A nanobody against the toxin RelE

A tyrosine in a surface loop, next to a proline, marks this site on the addiction module toxin RelE from Candidatus Nomurabacteria. Nearby, a helix presents arginines and further aromatic rings. The binder was a 123-residue nanobody. All structures and binding outcomes here came from computation, and none was measured.

Target sequence: MLECKNMEIETVNKNIDDFLKNLEPTTNARTLRIIDFLSNYNYKLGLPYSRSLHDGLFELRIIGKKQVRIIYCFYNNKIYLLHGFVKKQNKIPKKDIDLAIERKNLLI

Starting nanobody: QVQLQESGGGLVQPGGSLRLSCAASGDTSGIKAVGWYRQAPGHQRELVAVKISGLPAHYTESVKGRFTISRDNARKMVYLQMNSLKPEDTAVYYCNAESFRREYGDEYEYDYWGQGTQVTVSS

This is the structural model for those sequences.
Amino acid sequence: MLECKNMEIETVNKNIDDFLKNLEPTTNARTLRIIDFLSNYNYKLGLPYSRSLHDGLFELRIIGKKQVRIIYCFYNNKIYLLHGFVKKQNKIPKKDIDLAIERKNLLI
Amino acid sequence: QVQLQESGGGLVQPGGSLRLSCAASGDTSGIKAVGWYRQAPGHQRELVAVKISGLPAHYTESVKGRFTISRDNARKMVYLQMNSLKPEDTAVYYCNAESFRREYGDEYEYDYWGQGTQVTVSS
Repeated sequence: MLECKNMEIETVNKNIDDFLKNLEPTTNARTLRIIDFLSNYNYKLGLPYSRSLHDGLFELRIIGKKQVRIIYCFYNNKIYLLHGFVKKQNKIPKKDIDLAIERKNLLI
Repeated sequence: QVQLQESGGGLVQPGGSLRLSCAASGDTSGIKAVGWYRQAPGHQRELVAVKISGLPAHYTESVKGRFTISRDNARKMVYLQMNSLKPEDTAVYYCNAESFRREYGDEYEYDYWGQGTQVTVSS
């Protein structure tokens, strides 16, 4: 079985950077660990850590005291973190999906 | 509801080998990832090795080819075989397990950590 190669992680703008920095320290540490899993396993990463959405979007899932979600995509052999938020209900709010789509379109 | 207990640490010469063991007790059926982390004095805890169910093991660059993580589900054990040890491998090593549960539509993730076992590679 071939070993998974790491993919570079980039944030698309300051907004996602600030989201990550403003997480409570324990939640931030868990989030960074799951982002490392994503870099290490790329599109092979699945539940419970990641799932596919639509339109080339994926949801990174940090489950714990706070339910952190990061919407991301693959582009030019990199992983781009598009939008982070704390999930307060069972489905991703439309506004968060729309923002992620907008940011993804700016890459292409 | 999972308790982890490490063993197998100790003092070893450079080039030597150690095998760390991590015994899990309690309800281990939901564990999706196991791993080993280490922390040297003055440093942050860092990943050494992780095994996510269904995926190949991943290792930090400095230990690739020297360390091997393995899991025995029947015995509820996680191992870290450490070969060709170097002074920079000196640290407290921690076993980690992550479990996932879905109850009544809600999702729960639990981190479990052992107390740590000291590995010292003396020059």

Both chains are numbered sequentially, without an antibody numbering scheme. In the starting model, the nanobody's CDR2 lay against target F37, N40, Y41 and the loop tyrosine, Y49, while CDR3 reached R33, P48, Y49, R61 and I63. Each candidate was made by editing the reference, the best design up to that point, and was compared with it.

Candidate 1. D111->Y replaced a CDR3 aspartate that formed a salt bridge with target R33. Affinity was predicted to fall, so the starting design remained the reference. The complex could not be modelled reliably. Presumably the tyrosine gave up the charge pair without finding a useful substitute in this setting.

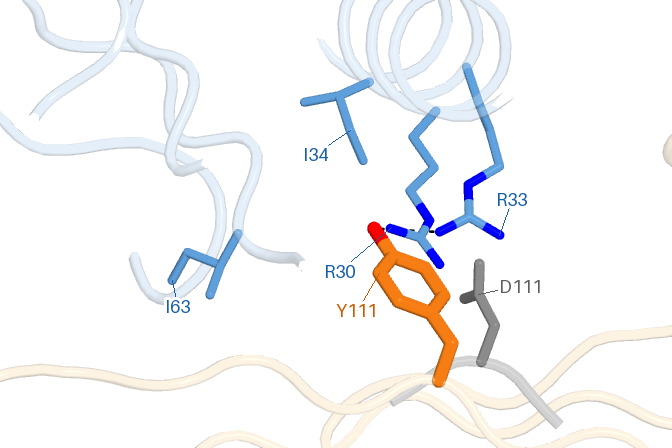
D111->Y beside target R30, R33, I34 and I63, with the old side chain gray, the new one orange and target residues blue. In every panel, a dashed line is a polar contact in that particular model; some don't hold up in repeat predictions, and the text doesn't count them.

Candidate 2. F100->R/D106->N changed a CDR3 ring resting on target P48 and I63, and a CDR3 aspartate with no persistent partner. The calculations strongly disfavored complex formation, and the pair was dropped. No trustworthy binding mode emerged. A charged arginine seems ill suited to that nonpolar patch, although the edits were not separated.

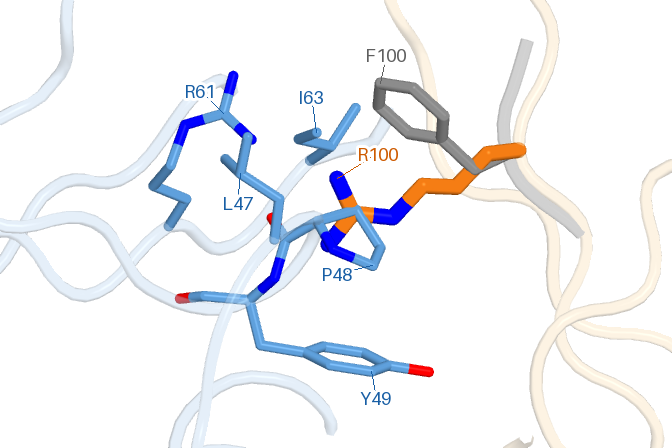
F100->R, laid onto the earlier design's pose, near target P48, Y49, R61 and I63.

Candidate 3. E109->T shortened a CDR3 glutamate that lay against target I63. The modelled nanobody became a tighter partner and took over as the reference. Threonine kept the I63 contact, and also leaned on target R30 and hydrogen-bonded to it. A compact, neutral side chain probably sat more comfortably beside the isoleucine than a carboxylate had.

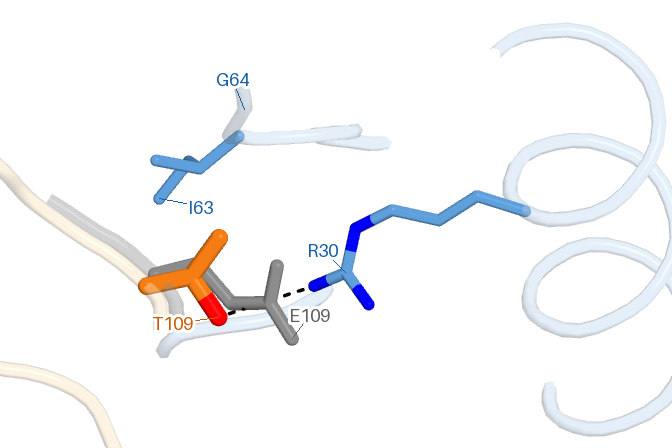
E109->T with target R30, I63 and G64.

Candidate 4. F100->V/Y108->M removed two CDR3 rings. F100 now touched target P48, Y49 and I63, whereas Y108 only grazed I63. Predicted affinity dropped sharply, and neither edit was kept. The docking was too uncertain to read contacts from. Valine may have been too small to cover the patch, but the methionine could have contributed.

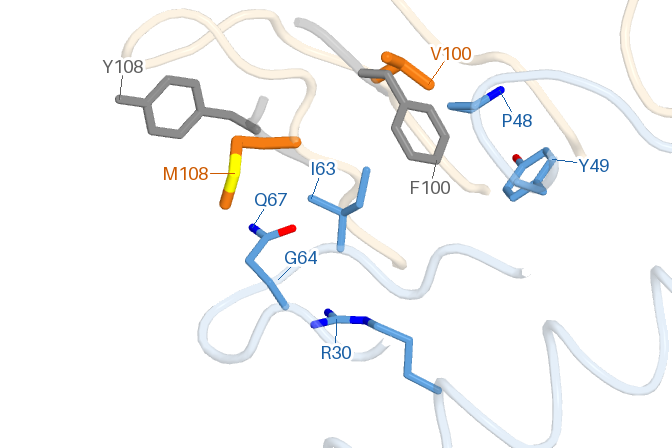
F100->V/Y108->M near target P48, Y49, I63 and Q67.

Candidate 5. D111->Y again replaced the aspartate paired with target R33, now with T109 present. The calculations were about neutral toward binding, and the reference stood. Y111 lay against target R30 and hydrogen-bonded to R33. Binder Y37 also bonded to R33, and binder E107 reached target Q67 and R69. These gains apparently balanced the losses, which included binder E98's salt bridge to R30 and the packing of binder T109 against R30 and H58 against target Y41.

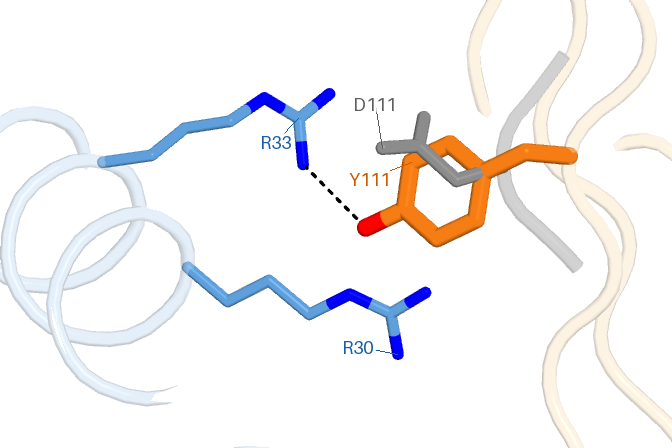
D111->Y with target R30 and R33.

Candidate 6. L55->Y/E98->P altered a CDR2 leucine touching target Y41 and K44, and a CDR3 glutamate that paired with target R30 and R33 and hydrogen-bonded to Y49. The result was predicted to be a far looser partner and was discarded. It could not be placed with confidence. Proline cannot make those polar bonds and might distort the loop, though the bulkier residue at 55 may have mattered too.

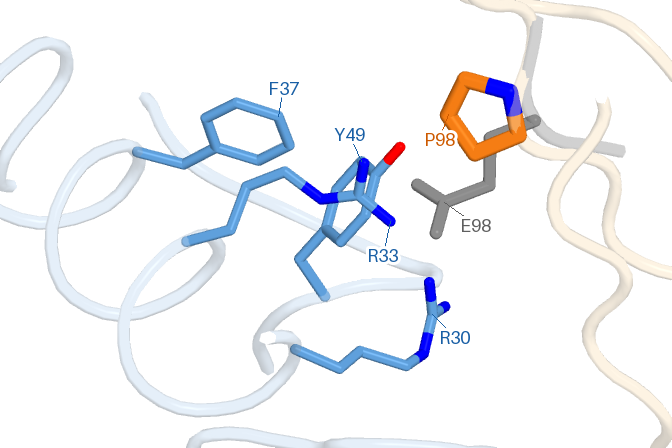
E98->P, laid onto the earlier design's pose, near target R30, R33, F37 and Y49.

Candidate 7. E98->Y exchanged that same glutamate, with its bonds to target R30, R33 and Y49, for a ring. Affinity was expected to decrease, and E98 stayed. The tyrosine settled against target P48 and Y49, but binder F100 lost Y49 and I63, and binder T109 lost its packing with R30. The ring seemed to compete with F100 while leaving the arginines without the glutamate's countercharge.

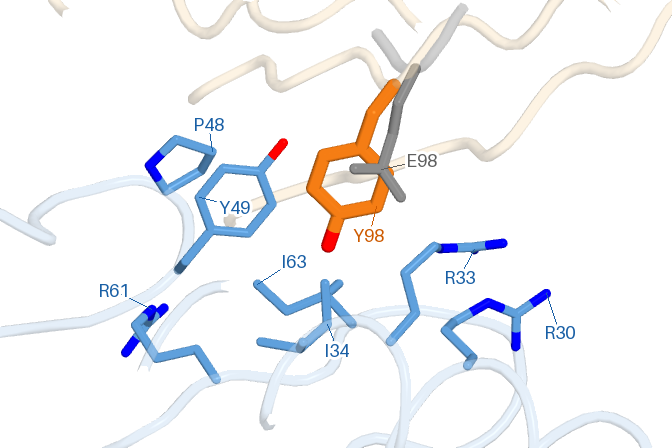
E98->Y among target R30, R33, P48, Y49 and I63.

Candidate 8. F100->N put a small amide in place of the CDR3 ring covering target P48, Y49 and I63. The calculations went heavily against binding, and the phenylalanine was retained. No dependable complex was obtained. This single edit isolated position 100 and suggested, in line with the arginine and valine candidates, that the patch needed a broad nonpolar face.

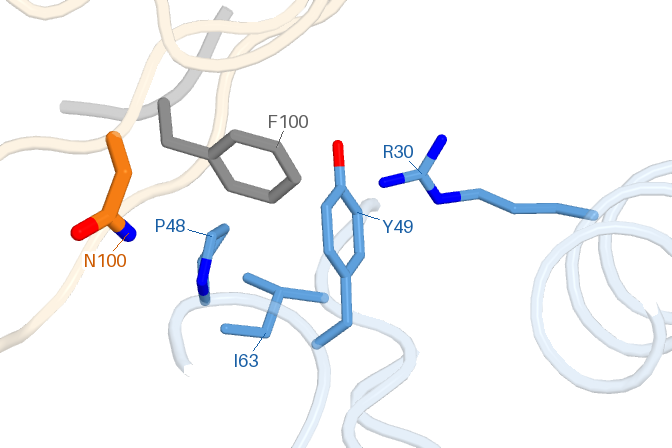
F100->N near target R30, P48, Y49 and I63.

Candidate 9. A33->T enlarged a CDR1 alanine that only brushed target Y49. This gave a tighter predicted partner and a new reference. Threonine met target F37 and hydrogen-bonded to Y49, its methyl and hydroxyl plausibly serving one neighbor each. Elsewhere, binder K64 formed a salt bridge with target E3, and binder L55 slipped off target K44.

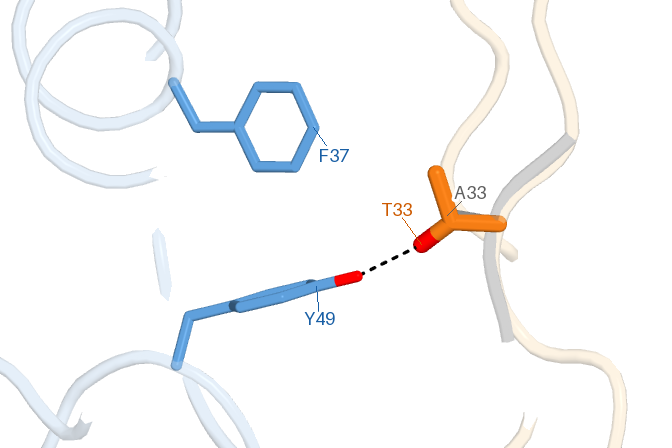
A33->T with target F37 and Y49.

Candidate 10. I52->V/A57->L changed two CDR2 residues: I52 nestled among target F37, Y41 and Y49, and A57 was at the fringe of Y41. Predicted affinity declined, so both were left behind. Valine reached only Y41, and leucine stayed marginal. Binder L55 regained target K44, but binder H58 lost its hold on target N6 and Y41. Underfilling the aromatic cluster was a likely cost, though either edit could have disturbed H58.

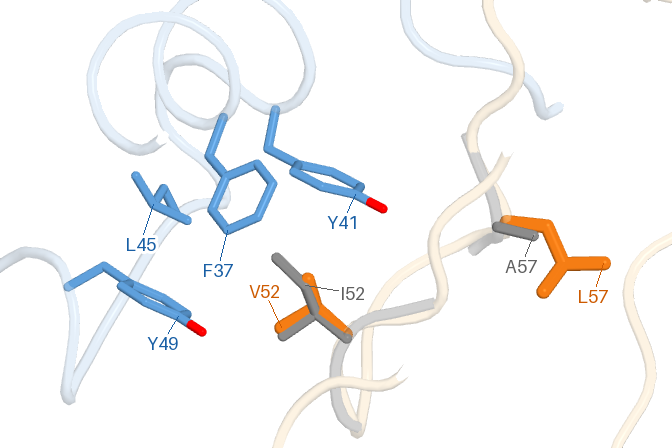
I52->V/A57->L near target F37, Y41, L45 and Y49.

Candidate 11. T33->S took the methyl from the CDR1 threonine that touched target F37 and bonded to Y49. The calculations disfavored the change, and T33 stayed. Serine preserved the hydrogen bond but lost F37, which suggested that the methyl's packing was an important part of threonine's advantage.

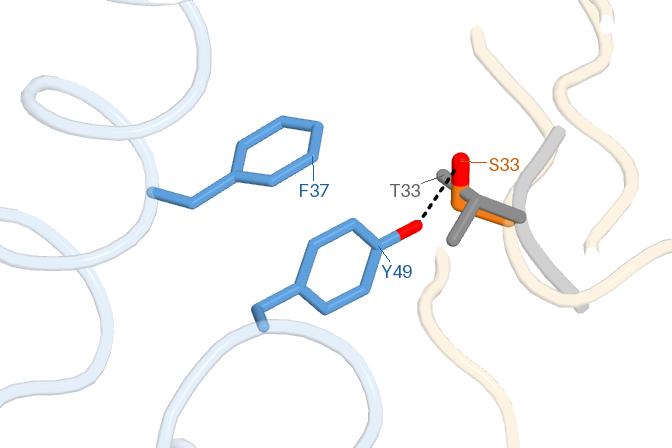
T33->S with target F37 and Y49.

Candidate 12. I52->F/T109->D enlarged the CDR2 residue among target F37, Y41 and Y49, and put an acid at the CDR3 position touching target I63. The modelled nanobody was a much looser partner and was set aside. Its placement was unreliable. Crowding at 52, a charge beside I63, or both could have been responsible.

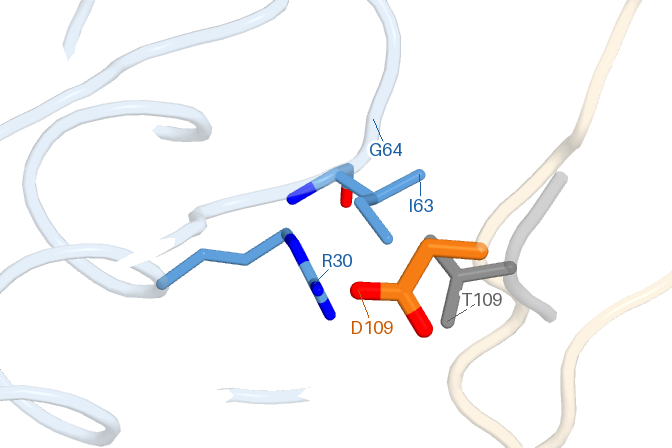
T109->D, laid onto the earlier design's pose, near target R30, I63 and G64.

Candidate 13. A57->M/E107->V replaced the CDR2 alanine skimming target Y41 and a CDR3 glutamate that paired with target R61 and touched I63. Affinity was predicted to weaken, and the reference held. Methionine stayed peripheral, while valine kept I63 but could not form the salt bridge. Binder F100 lost I63, and binder H58 lost hydrogen bonds to target N6 and Y41. H58 had also suffered in candidate 10, so bulk at 57 may have added to the cost.

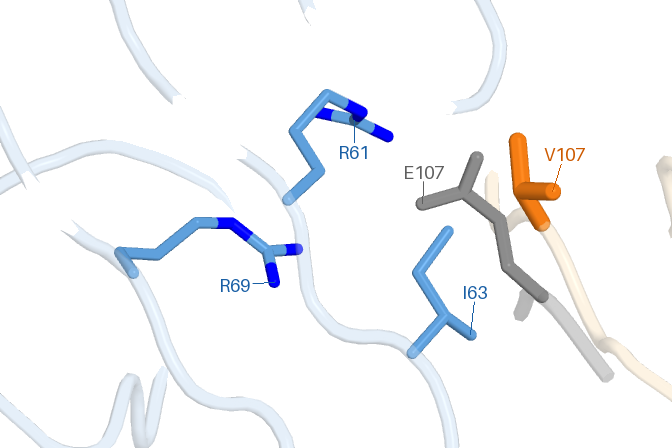
E107->V with target R61, I63 and R69.

Candidate 14. D111->Y removed the salt bridge to target R33 once more, this time with T33 in the binder. The calculations showed little difference in binding, and D111 stayed. The tyrosine lay against target R30 and R33, and both it and binder Y37 hydrogen-bonded to R33. Binder H58 lost its bond to target N6, and binder E98 its pairing with R30, so the exchange again looked even.

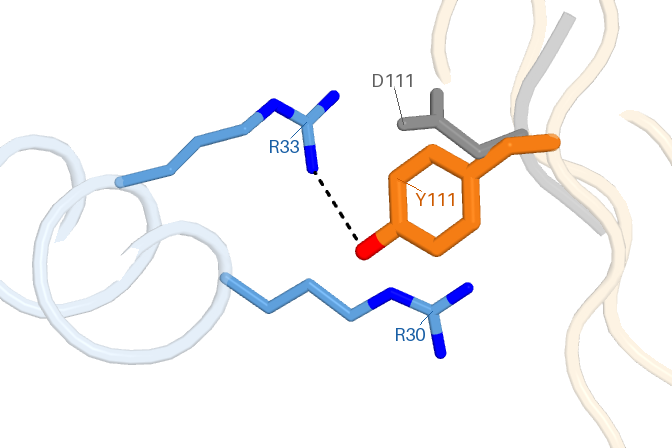
D111->Y beside target R30 and R33.

Candidate 15. K32->I/T109->M replaced a CDR1 lysine, by now without a lasting contact, and the CDR3 threonine against target I63. The pair made a tighter predicted partner and became the reference. Isoleucine met target P48 and Y49. Methionine spanned P48, Y49 and I63, with a backbone hydrogen bond to target R30, and binder D111 gained a salt bridge to R30. Fuller nonpolar coverage of the patch probably helped, but neither edit was tested alone.

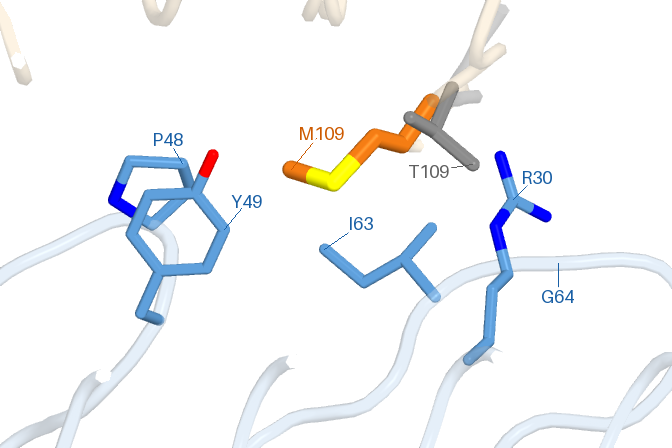
T109->M among target R30, P48, Y49 and I63.

Candidate 16. S53->D/D111->Y changed a CDR2 serine with no regular partner and the CDR3 aspartate now paired with target R30 and R33. Predicted affinity rose, and both edits entered the reference. D53 also found no consistent partner. Y111 rested against R30 and hydrogen-bonded to the backbone of target I63, a bond unseen in its earlier models. Binder W113 met R33, and binder L55 returned to target K44. The preceding edits may have given the tyrosine a better setting, but an indirect contribution from D53 could not be excluded.

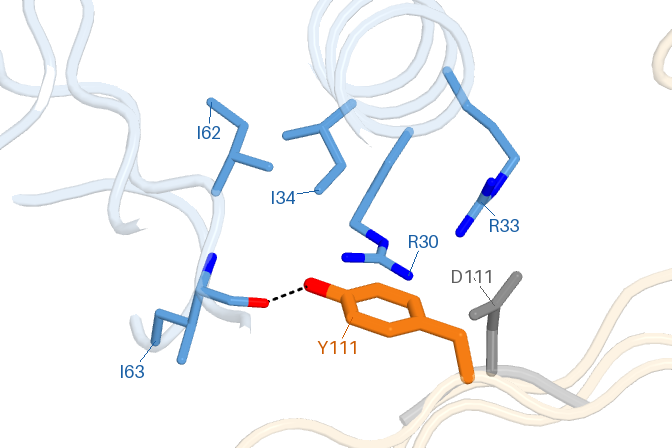
D111->Y among target R30, R33, I62 and I63.

Candidate 17. F100->W/Y108->F swapped the CDR3 rings that respectively covered target P48 and I63 and grazed I63. The calculations were roughly neutral toward complex formation, and the reference was unchanged. Tryptophan kept P48 and traded I63 for target L47, while F108 remained marginal. A larger ring evidently could be accommodated at 100.

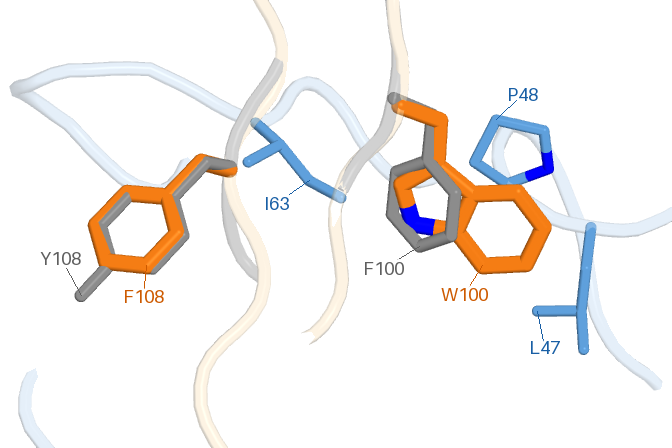
F100->W/Y108->F with target L47, P48 and I63.

Candidate 18. F100->Y added a hydroxyl to the ring lying over target P48 and I63. The modelled nanobody was about as tight a partner as before, and F100 stayed. Tyrosine kept only P48. As with tryptophan, an aromatic face against the proline seemed to matter more than reaching I63.

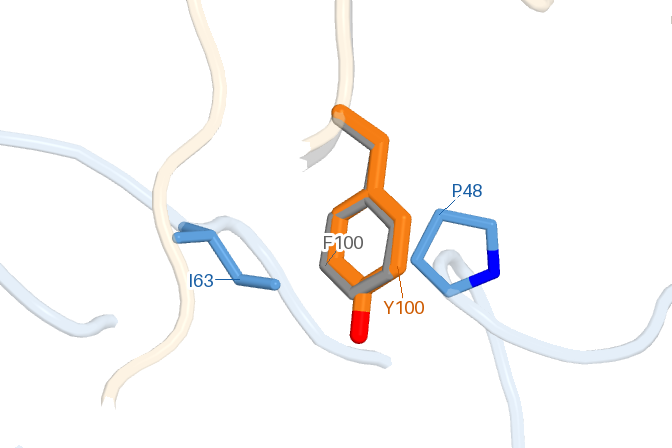
F100->Y with target P48 and I63.

The best design overall was candidate 16, carrying K32->I/A33->T/S53->D/E109->M/D111->Y. It was predicted to bind far better than the start, with a confidently modelled interface.

Final nanobody: QVQLQESGGGLVQPGGSLRLSCAASGDTSGIITVGWYRQAPGHQRELVAVKIDGLPAHYTESVKGRFTISRDNARKMVYLQMNSLKPEDTAVYYCNAESFRREYGDEYMYYYWGQGTQVTVSS

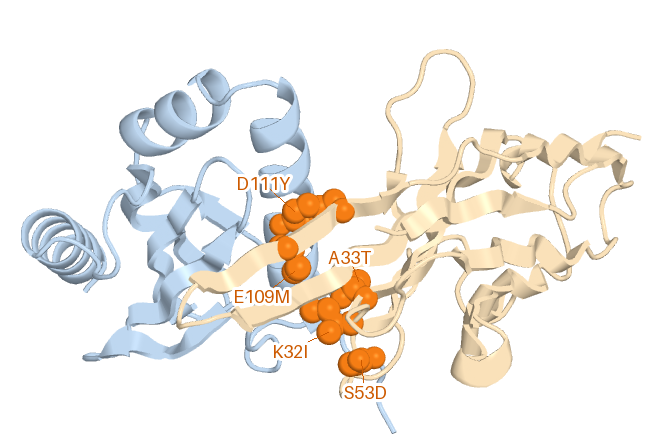
The final complex, with the target pale blue, the binder pale orange and side chains that differ from the start as orange spheres.

At the target's P48, Y49 and I63 patch, the predictions favored an aromatic ring at binder position 100, flanked by the nonpolar I32 and M109. At target F37, Y41 and Y49 they favored close-fitting branched side chains: binder I52, and threonine at 33 for both its methyl and its hydroxyl. Binder V50, L55, P56 and H58 completed that side, with H58 hydrogen-bonding to target N6, N40 and Y41.

Around the target's arginines, the predictions supported keeping binder E98 opposite R33 and, less certainly, E107 opposite R61. Tyrosine at binder 111 was favored only alongside I32, M109 and D53, where it lay against target R30 while framework Y37 and W113 met R33. Binder E61 remained near the like-charged target E3, an apposition no edit tested.

The predictions argued against nonaromatic residues at binder 100, losing the acid at 98, or trimming the threonine at 33. More tentatively, since these were mostly seen in paired edits, they also argued against resizing 52, enlarging 57 or placing an acid at 109.